# Changing a nanobody against ribosomal protein eS6

The target is small ribosomal subunit protein eS6 from a Candidatus Diapherotrites archaeon.

Target sequence: MNIIVSDPKTRKAHVKAVDTMPYQGMKLGQEVDLSEIGLDGYKGIITGGSDKTGTPMRVNFPGTGRKKLLIYPGVGFRDGEKGERKKRPLRGNVIANDIHQLNIKVTHAGSKSLDELLPAQPKEKKESKK

Starting nanobody, numbered sequentially rather than by an antibody scheme: QVQLVESGGGLVRTGGSLRLSCAASGSLSSKYNTKWYRQAPGLQREWIATIYSSGTVYYASSVEGRFTGSRENEETVYLYLNNLEPEDTAVYYCEVRITDTGEGYWGQGTQVTVSS

Here is the predicted structure of the unmutated complex.
Amino acid sequence: MNIIVSDPKTRKAHVKAVDTMPYQGMKLGQEVDLSEIGLDGYKGIITGGSDKTGTPMRVNFPGTGRKKLLIYPGVGFRDGEKGERKKRPLRGNVIANDIHQLNIKVTHAGSKSLDELLPAQPKEKKESKK
Amino acid sequence: QVQLVESGGGLVRTGGSLRLSCAASGSLSSKYNTKWYRQAPGLQREWIATIYSSGTVYYASSVEGRFTGSRENEETVYLYLNNLEPEDTAVYYCEVRITDTGEGYWGQGTQVTVSS
């Protein structure tokens, strides 16, 4: 499971791998404290995500369910022509354990850089080489 | 190593109150956030509250207005359960997450039983 953290100031994206999806019970569009993913001092907006099947979340679809909805081109329907509507599977806007990816846009930066806080390798055990 | 101990569970009548505590011990040199979950028999674990190191608290809609979370000190967080109903019967768990690493630690759980 991955959290994609986008920093509009640096125009960079960073990835945080997680074992348990954070922000359960919160919604797309909500500003959240990024200390839940180890980014102390940071805040960001949850802009999107997808469930374990790759079904995208939609901000105006309440709940945690998945449903085929008739939509214009946009989230979940990117290959349509202007004015075209098609039934596409979408996932509700509430974060639960079935979510495998979240997209977060930074709105307030902390004192440490994202490069320092989000290392390239997954975190190992606390013991270090001596 | 970090160890978490929940306590304060028990048997209480409908409309009653309990105070749960989550006590962290060990080498906690960093700030942490505390999350509360509950699990009723045969159900999935439900998130109910997050208490940030800053003292800010977020609640699930199912408990908002009835439950209150607070940080007592660097080691102890409370969850006050008020106006309890039988559907609040569950094992209550705390999780601690270190704010600058995101590492998480779980407690063993404390049973809350609400009788009619």
């Amino acid at each position: 499971m991955n959290i994609i953290v986008s920093d509009p100031k640096t125009r960079k994206a960073h990835v945080k791998a997680v074992d348990t999806m954070p922000y359960q019970g919160m919604k797309l569009g909500q500003e959240v404290d990024l200390s839940e993913i180890g980014l102390d001092g940071y805040k960001g907006i949850i802009t999107g995500g997808s469930d374990k099947t790759g079904t995208p979340m939609r901000v105006n679809f309440p709940g945690t369910g998945r449903k085929k909805l008739l939509i214009y081109p946009g989230v979940g329907f990117r290959d349509g022509e202007k004015g075209e509507r098609k039934k596409r599977p979408l996932r509700g806007n509430v974060i639960a354990n079935d979510i495998h990816q979240l997209n977060i846009k930074v709105t307030h930066a902390g004192s440490k850089s994202l490069d320092e806080l989000l290392p390239a390798q997954p975190k190992e055990k606390k013991e270090s080489k001596k | 190593q970090v160890q978490l101990v929940e306590s304060g569970g028990g048997l209480v009548r409908t409309g009653g109150s309990l105070r749960l505590s989550c006590a962290a011990s060990g080498s906690l040199s960093s700030k942490y956030n505390t999350k509360w979950y509950r699990q009723a028999p045969g159900l999935q674990r439900e998130w109910i509250a997050t208490i940030y190191s800053s003292g800010t608290v977020y609640y699930a809609s199912s408990v908002e207005g009835r439950f209150t979370g607070s940080r007592e000190n660097e080691e102890t967080v409370y969850l006050y359960l008020n106006n309890l109903e039988p559907e609040d019967t569950a094992v209550y768990y705390c999780e601690v997450r270190i704010t600058d690493t995101g590492e998480g630690y779980w407690g063993q759980g404390t049973q809350v039983t609400v009788s009619s």

All structures and shifts in binding described here are computed, and none has been confirmed by measurement.

## Trial 1: T101Y and G102Q

Problem: The template, meaning the best design so far, is initially the starting nanobody. Do T101Y and G102Q in its CDR3 sacrifice binding strength?

Solution: Yes, predicted strength falls sharply. In the template, binder T101 forms a backbone hydrogen bond to target K16, and binder G102 grazes target I37 and G38. The variant cannot be placed reliably. Two larger side chains may crowd the loop, but neither change can be blamed individually.

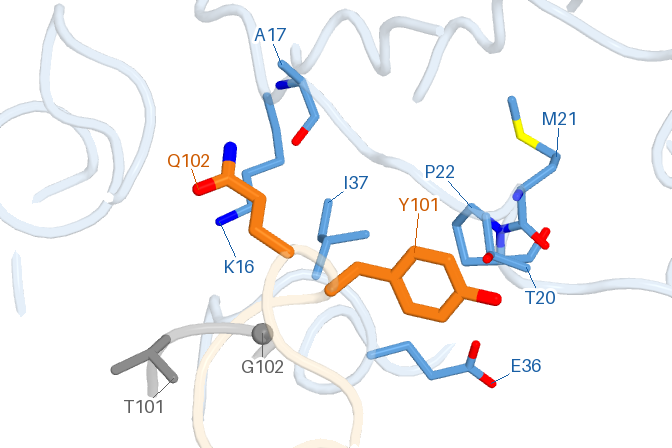
T101Y and G102Q laid onto the template's pose near target K16, E36 and I37, with old side chains gray, new ones orange and target residues blue. These views use one predicted model apiece and draw its polar contacts as dashes; the text counts only contacts that most of the models share.

## Trial 2: T99Y

Problem: Does T99Y in CDR3 disrupt the binder's association with the target?

Solution: Yes, predicted association is severely disrupted. Binder T99 rests against target S35 and D40, hydrogen-bonds to D40, and makes backbone-to-backbone hydrogen bonds with L39 and D40. With tyrosine, no dependable binding arrangement emerges. The ring may be too bulky for this close approach.

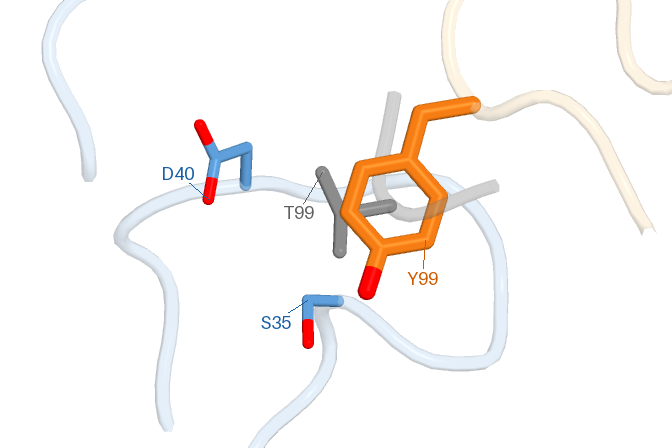
T99Y with target S35 and D40.

## Trial 3: Y52R

Problem: My colleague thinks that Y52R in CDR2 makes the binder bind more poorly than the template. Is that true?

Solution: Yes, the prediction is far poorer binding. Binder Y52 lies against target D33 and hydrogen-bonds to E36. Arginine might seem suited to these acidic residues, yet the variant's position is uncertain. Complementary charge alone appears insufficient here.

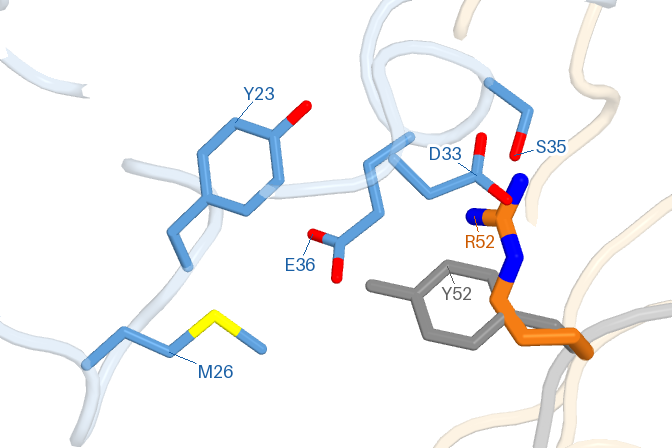
Y52R laid onto the template's pose near target M26, D33 and E36.

## Trial 4: V57T

Problem: Comment on whether V57T in CDR2 favours or disfavours binding.

Solution: It favours predicted binding, and V57T enters the template. Neither valine nor threonine makes lasting contact with the target, so contacts do not explain the gain. Threonine is similar in shape but more polar, which may suit an exposed position.

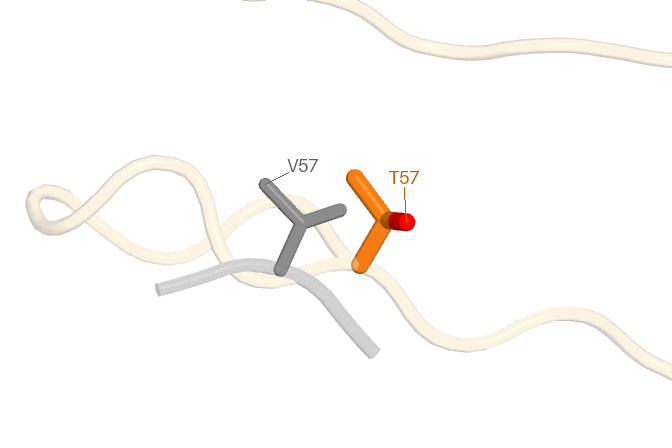
V57T, with no target residue close enough to be drawn.

## Trial 5: D100G

Problem: Does D100G in CDR3 reduce the binder's affinity?

Solution: Yes, predicted affinity decreases, so D100 stays. Binder D100 only brushes target G38 and D40, but with glycine the complex has no convincing arrangement. Such light contacts explain little; glycine may loosen the loop beside binder T99.

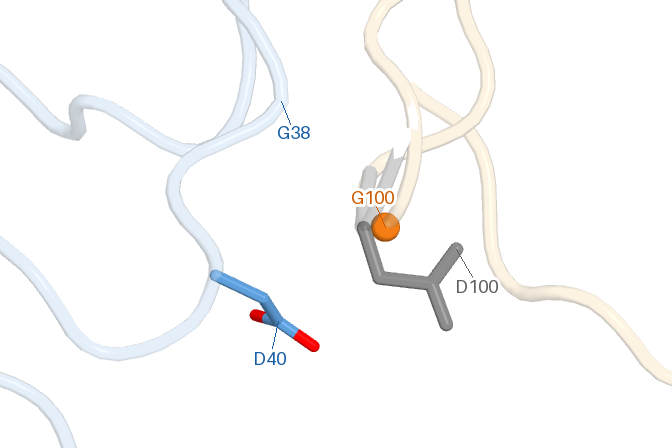
D100G with target G38 and D40.

## Trial 6: I98F

Problem: Does I98F in CDR3 sacrifice binding strength?

Solution: No, predicted strength is roughly preserved, and the template keeps I98. Both isoleucine and phenylalanine merely skim target S35 and G38, so the larger hydrophobic side chain seems to find nothing more to grip.

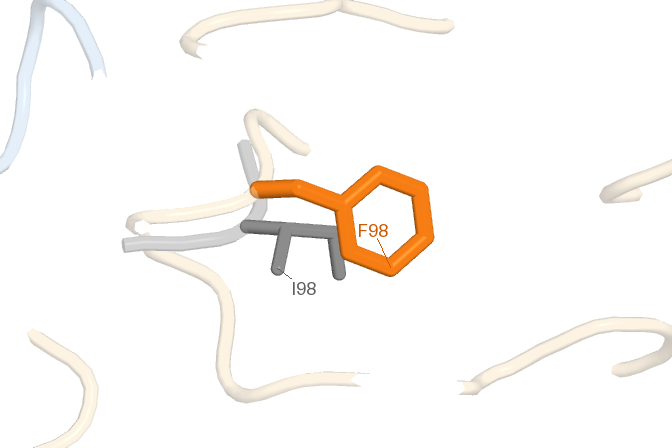
I98F, with no target residue close enough to be drawn.

## Trial 7: Y52R and T99Y

Problem: Do Y52R and T99Y together disrupt association with the target?

Solution: No, predicted association is promoted, and both changes join V57T in the template. In the preceding template, binder Y52 touches target M26 and E36 and hydrogen-bonds to E36. R52 keeps the M26 contact and forms a salt bridge with E36. Binder Y99 gives up threonine's contacts with target S35 and D40 and lies against D33.

CDR1 changes partners too. Binder N33 moves its hydrogen bond from target S35 to E36, while binder K35 trades its E36 salt bridge for hydrogen bonds to target Q24 and the M21 backbone. Each change fares badly alone in the starting design, so the pair may support a rearranged interface, although V57T is now present as well.

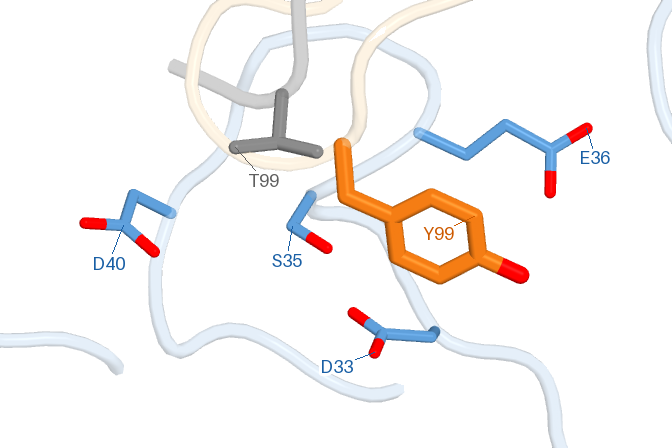
T99Y with target D33, S35, E36 and D40.

## Trial 8: D100G

Problem: My colleague expects D100G to bind more poorly than the current template. Would you agree?

Solution: No, it is predicted to bind more strongly, and G100 is carried forward. In the rearranged interface, binder D100 sits near the like charge of target D40. Glycine removes that charge and forms a backbone-to-backbone hydrogen bond with target S35. The contrast with trial 5 suggests that a change's value depends on how its loop meets the target.

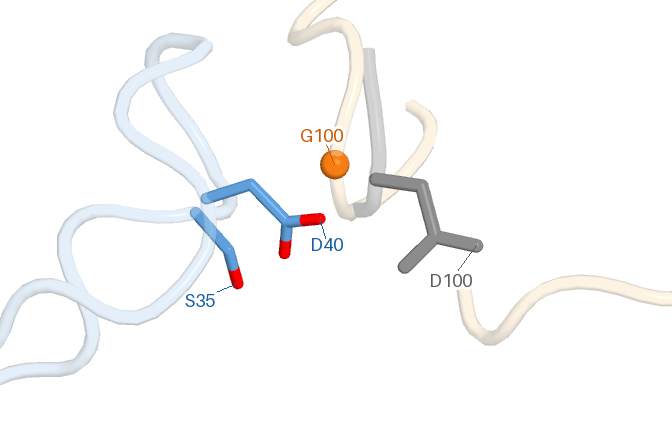
D100G with target S35 and D40.

## Trial 9: G100E

Problem: Comment on whether G100E in CDR3 favours or disfavours binding.

Solution: It strongly disfavours predicted binding. Binder E100 retains glycine's backbone hydrogen bond with target S35 but presses against target D40, bringing two negative charges together. Repulsion and added bulk probably outweigh the extra contact.

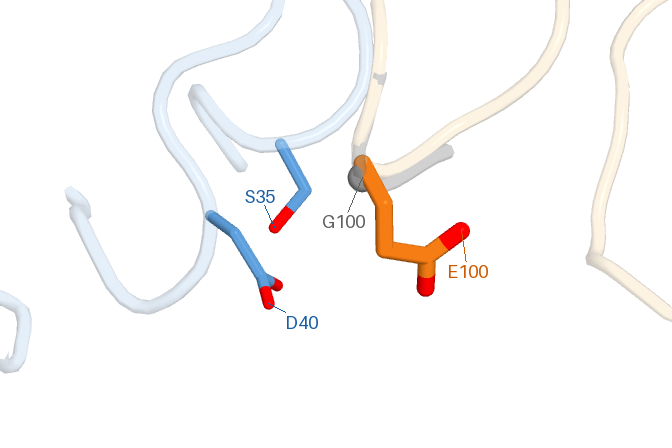
G100E with target S35 and D40.

## Trial 10: Y99S

Problem: Does Y99S in CDR3 reduce the binder's affinity?

Solution: Yes, predicted affinity decreases. In the current template, binder Y99 spans target D33, S35 and E36 and hydrogen-bonds to E36. Serine offers only a hydrogen bond to S35, which apparently cannot replace the ring's broad contact and reach.

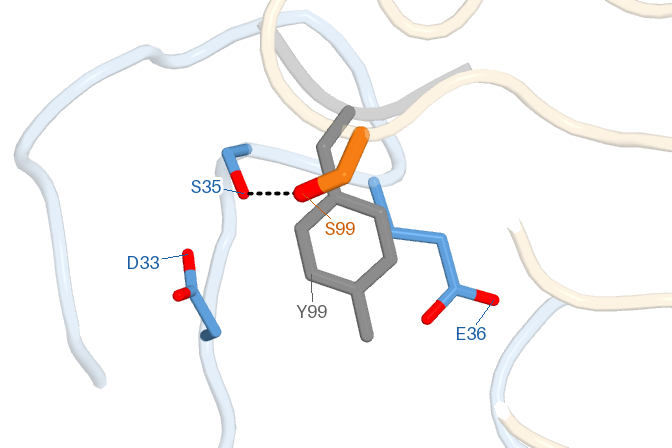
Y99S with target D33, S35 and E36.

## Trial 11: G100P and G102S

Problem: Do G100P and G102S in CDR3 sacrifice binding strength?

Solution: Yes, a great deal of predicted strength is sacrificed. Binder P100 meets target D40 but loses glycine's backbone hydrogen bond with S35; proline is rigid and has no backbone NH to donate. Binder S102, replacing a glycine that lightly touches target S35 through G38, contacts I37 and hydrogen-bonds to the E36 backbone.

Elsewhere, binder Y37 loses its hydrogen bond to target Q24, and binder Y99 loses its D33 contact and E36 hydrogen bond. These losses seem to outweigh the gains, though the two changes' effects cannot be separated.

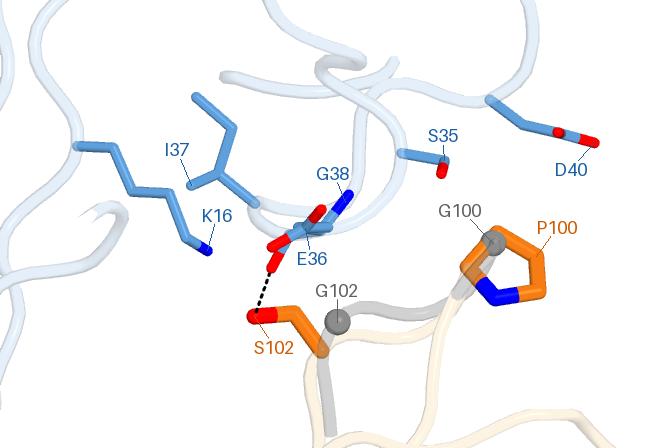
G100P and G102S with target S35, E36, I37 and D40.

## Trial 12: Y99A

Problem: Does Y99A in CDR3 disrupt association with the target?

Solution: Yes, predicted association is weakened. Alanine just reaches target S35, giving up tyrosine's contacts with D33 and E36, including the hydrogen bond. As with serine, a small side chain seems to leave this patch poorly covered.

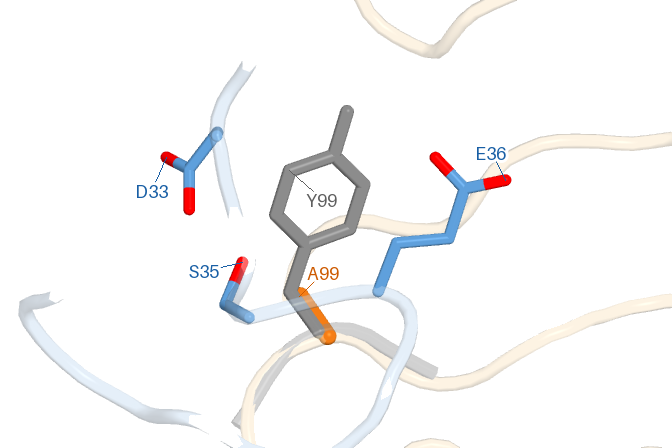
Y99A with target D33, S35 and E36.

## Trial 13: R97Y and Y99R

Problem: My colleague suspects that R97Y with Y99R in CDR3 binds more poorly than the template. What is your opinion?

Solution: The prediction sides with your colleague, by a wide margin. Binder R97 forms a salt bridge with target D19 and a hydrogen bond to T20, while binder Y99 covers target D33, S35 and E36. Exchanging the two leaves no trustworthy placement. Overall charge is unchanged, so where the charge and ring sit probably matters, but neither change is tested alone.

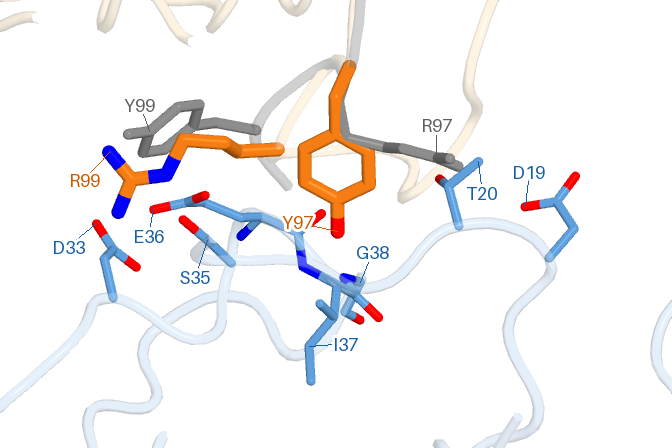
R97Y and Y99R laid onto the template's pose near target D19, T20, D33, S35 and E36.

## Trial 14: R52Y

Problem: Comment on whether R52Y in CDR2 favours or disfavours binding.

Solution: It heavily disfavours predicted binding. Tyrosine still touches target M26 but lacks arginine's salt bridge with E36. Binder Y99 also loses its D33 contact and E36 hydrogen bond, and a new contact between binder R97 and target E36 does not make up the loss. Together with trials 2 and 3, this suggests that R52 and Y99 depend on each other.

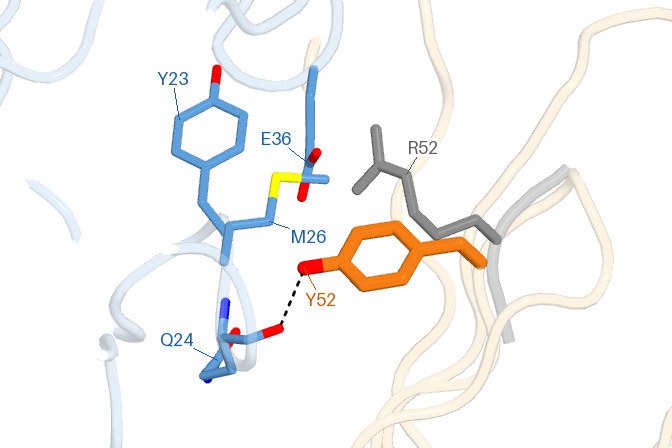
R52Y with target Y23, Q24, M26 and E36.

## Trial 15: G100M

Problem: Does G100M in CDR3 reduce the binder's affinity?

Solution: Yes, predicted affinity drops steeply. Glycine's backbone hydrogen bond with target S35 disappears, and methionine finds no persistent partner on the target. Since methionine is uncharged, repulsion cannot explain every loss at this position. Glycine's small size or backbone freedom probably matters too.

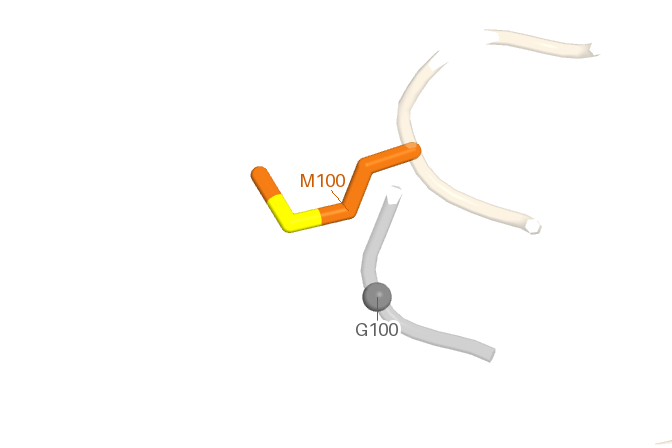
G100M, with the old binder laid onto the new pose and no target residue close enough to be drawn.

## Trial 16: R52Y and G100Y

Problem: Do R52Y in CDR2 and G100Y in CDR3 together sacrifice binding strength?

Solution: Yes, predicted strength is greatly reduced. The changes replace the arginine that meets target M26 and E36 and the glycine that bonds to the S35 backbone, and the variant cannot be positioned with any certainty. R52Y is already very costly alone, so the share owed to G100Y is unknown.

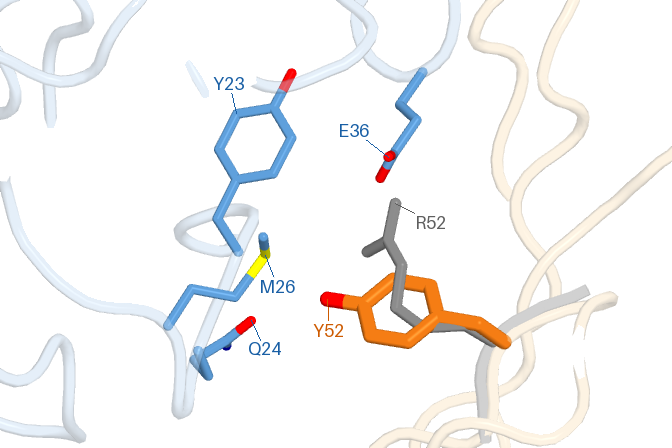
R52Y laid onto the template's pose near target Y23, Q24, M26 and E36.

## The final design and what the target wants

The best design is the template from trial 8, carrying Y52R, V57T, T99Y and D100G. It is predicted to bind far better than the starting nanobody, with a confidently modelled interface.

Final sequence: QVQLVESGGGLVRTGGSLRLSCAASGSLSSKYNTKWYRQAPGLQREWIATIRSSGTTYYASSVEGRFTGSRENEETVYLYLNNLEPEDTAVYYCEVRIYGTGEGYWGQGTQVTVSS

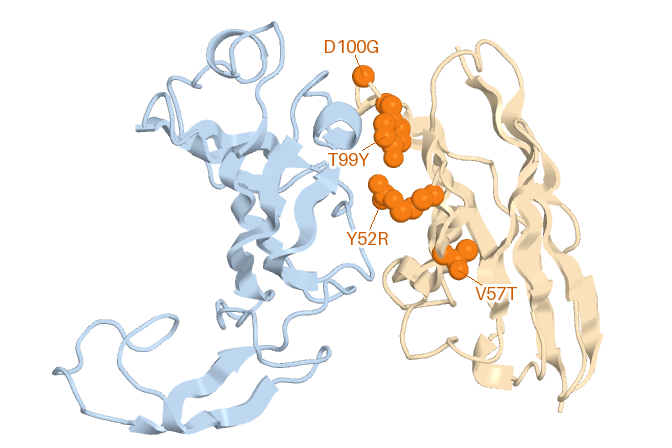
The whole final complex, with the target pale blue, the binder pale orange and side chains that differ from the start as orange spheres.

Around the target's acidic D33 and E36, the predictions favour a long, positive side chain at binder position 52 paired with a broad, hydrogen-bonding ring at 99. R52 forms a salt bridge with E36, Y99 covers D33, S35 and E36, and binder N33 adds another hydrogen bond to E36. With that pair in place, glycine is favoured at binder position 100, where the backbone bonds to target S35. Threonine is preferred to valine at binder position 57, without direct contact.

The rest of the modelled interface is less tested. Binder R97 pairs with target D19 and, like binder E95, hydrogen-bonds to T20, although E95 also brings a like charge near D19. Binder Y37 and W106 rest against target T20, binder K35, Y37 and W47 gather around Q24, and binder Y58 covers G25 and M26.

In this arrangement, the predictions favour avoiding acidic or bulky side chains at 100, small ones at 99, a return to tyrosine at 52, and an exchange of the residues at 97 and 99. They also favour judging changes in combination, since three of the four retained changes lower predicted binding when first tried alone.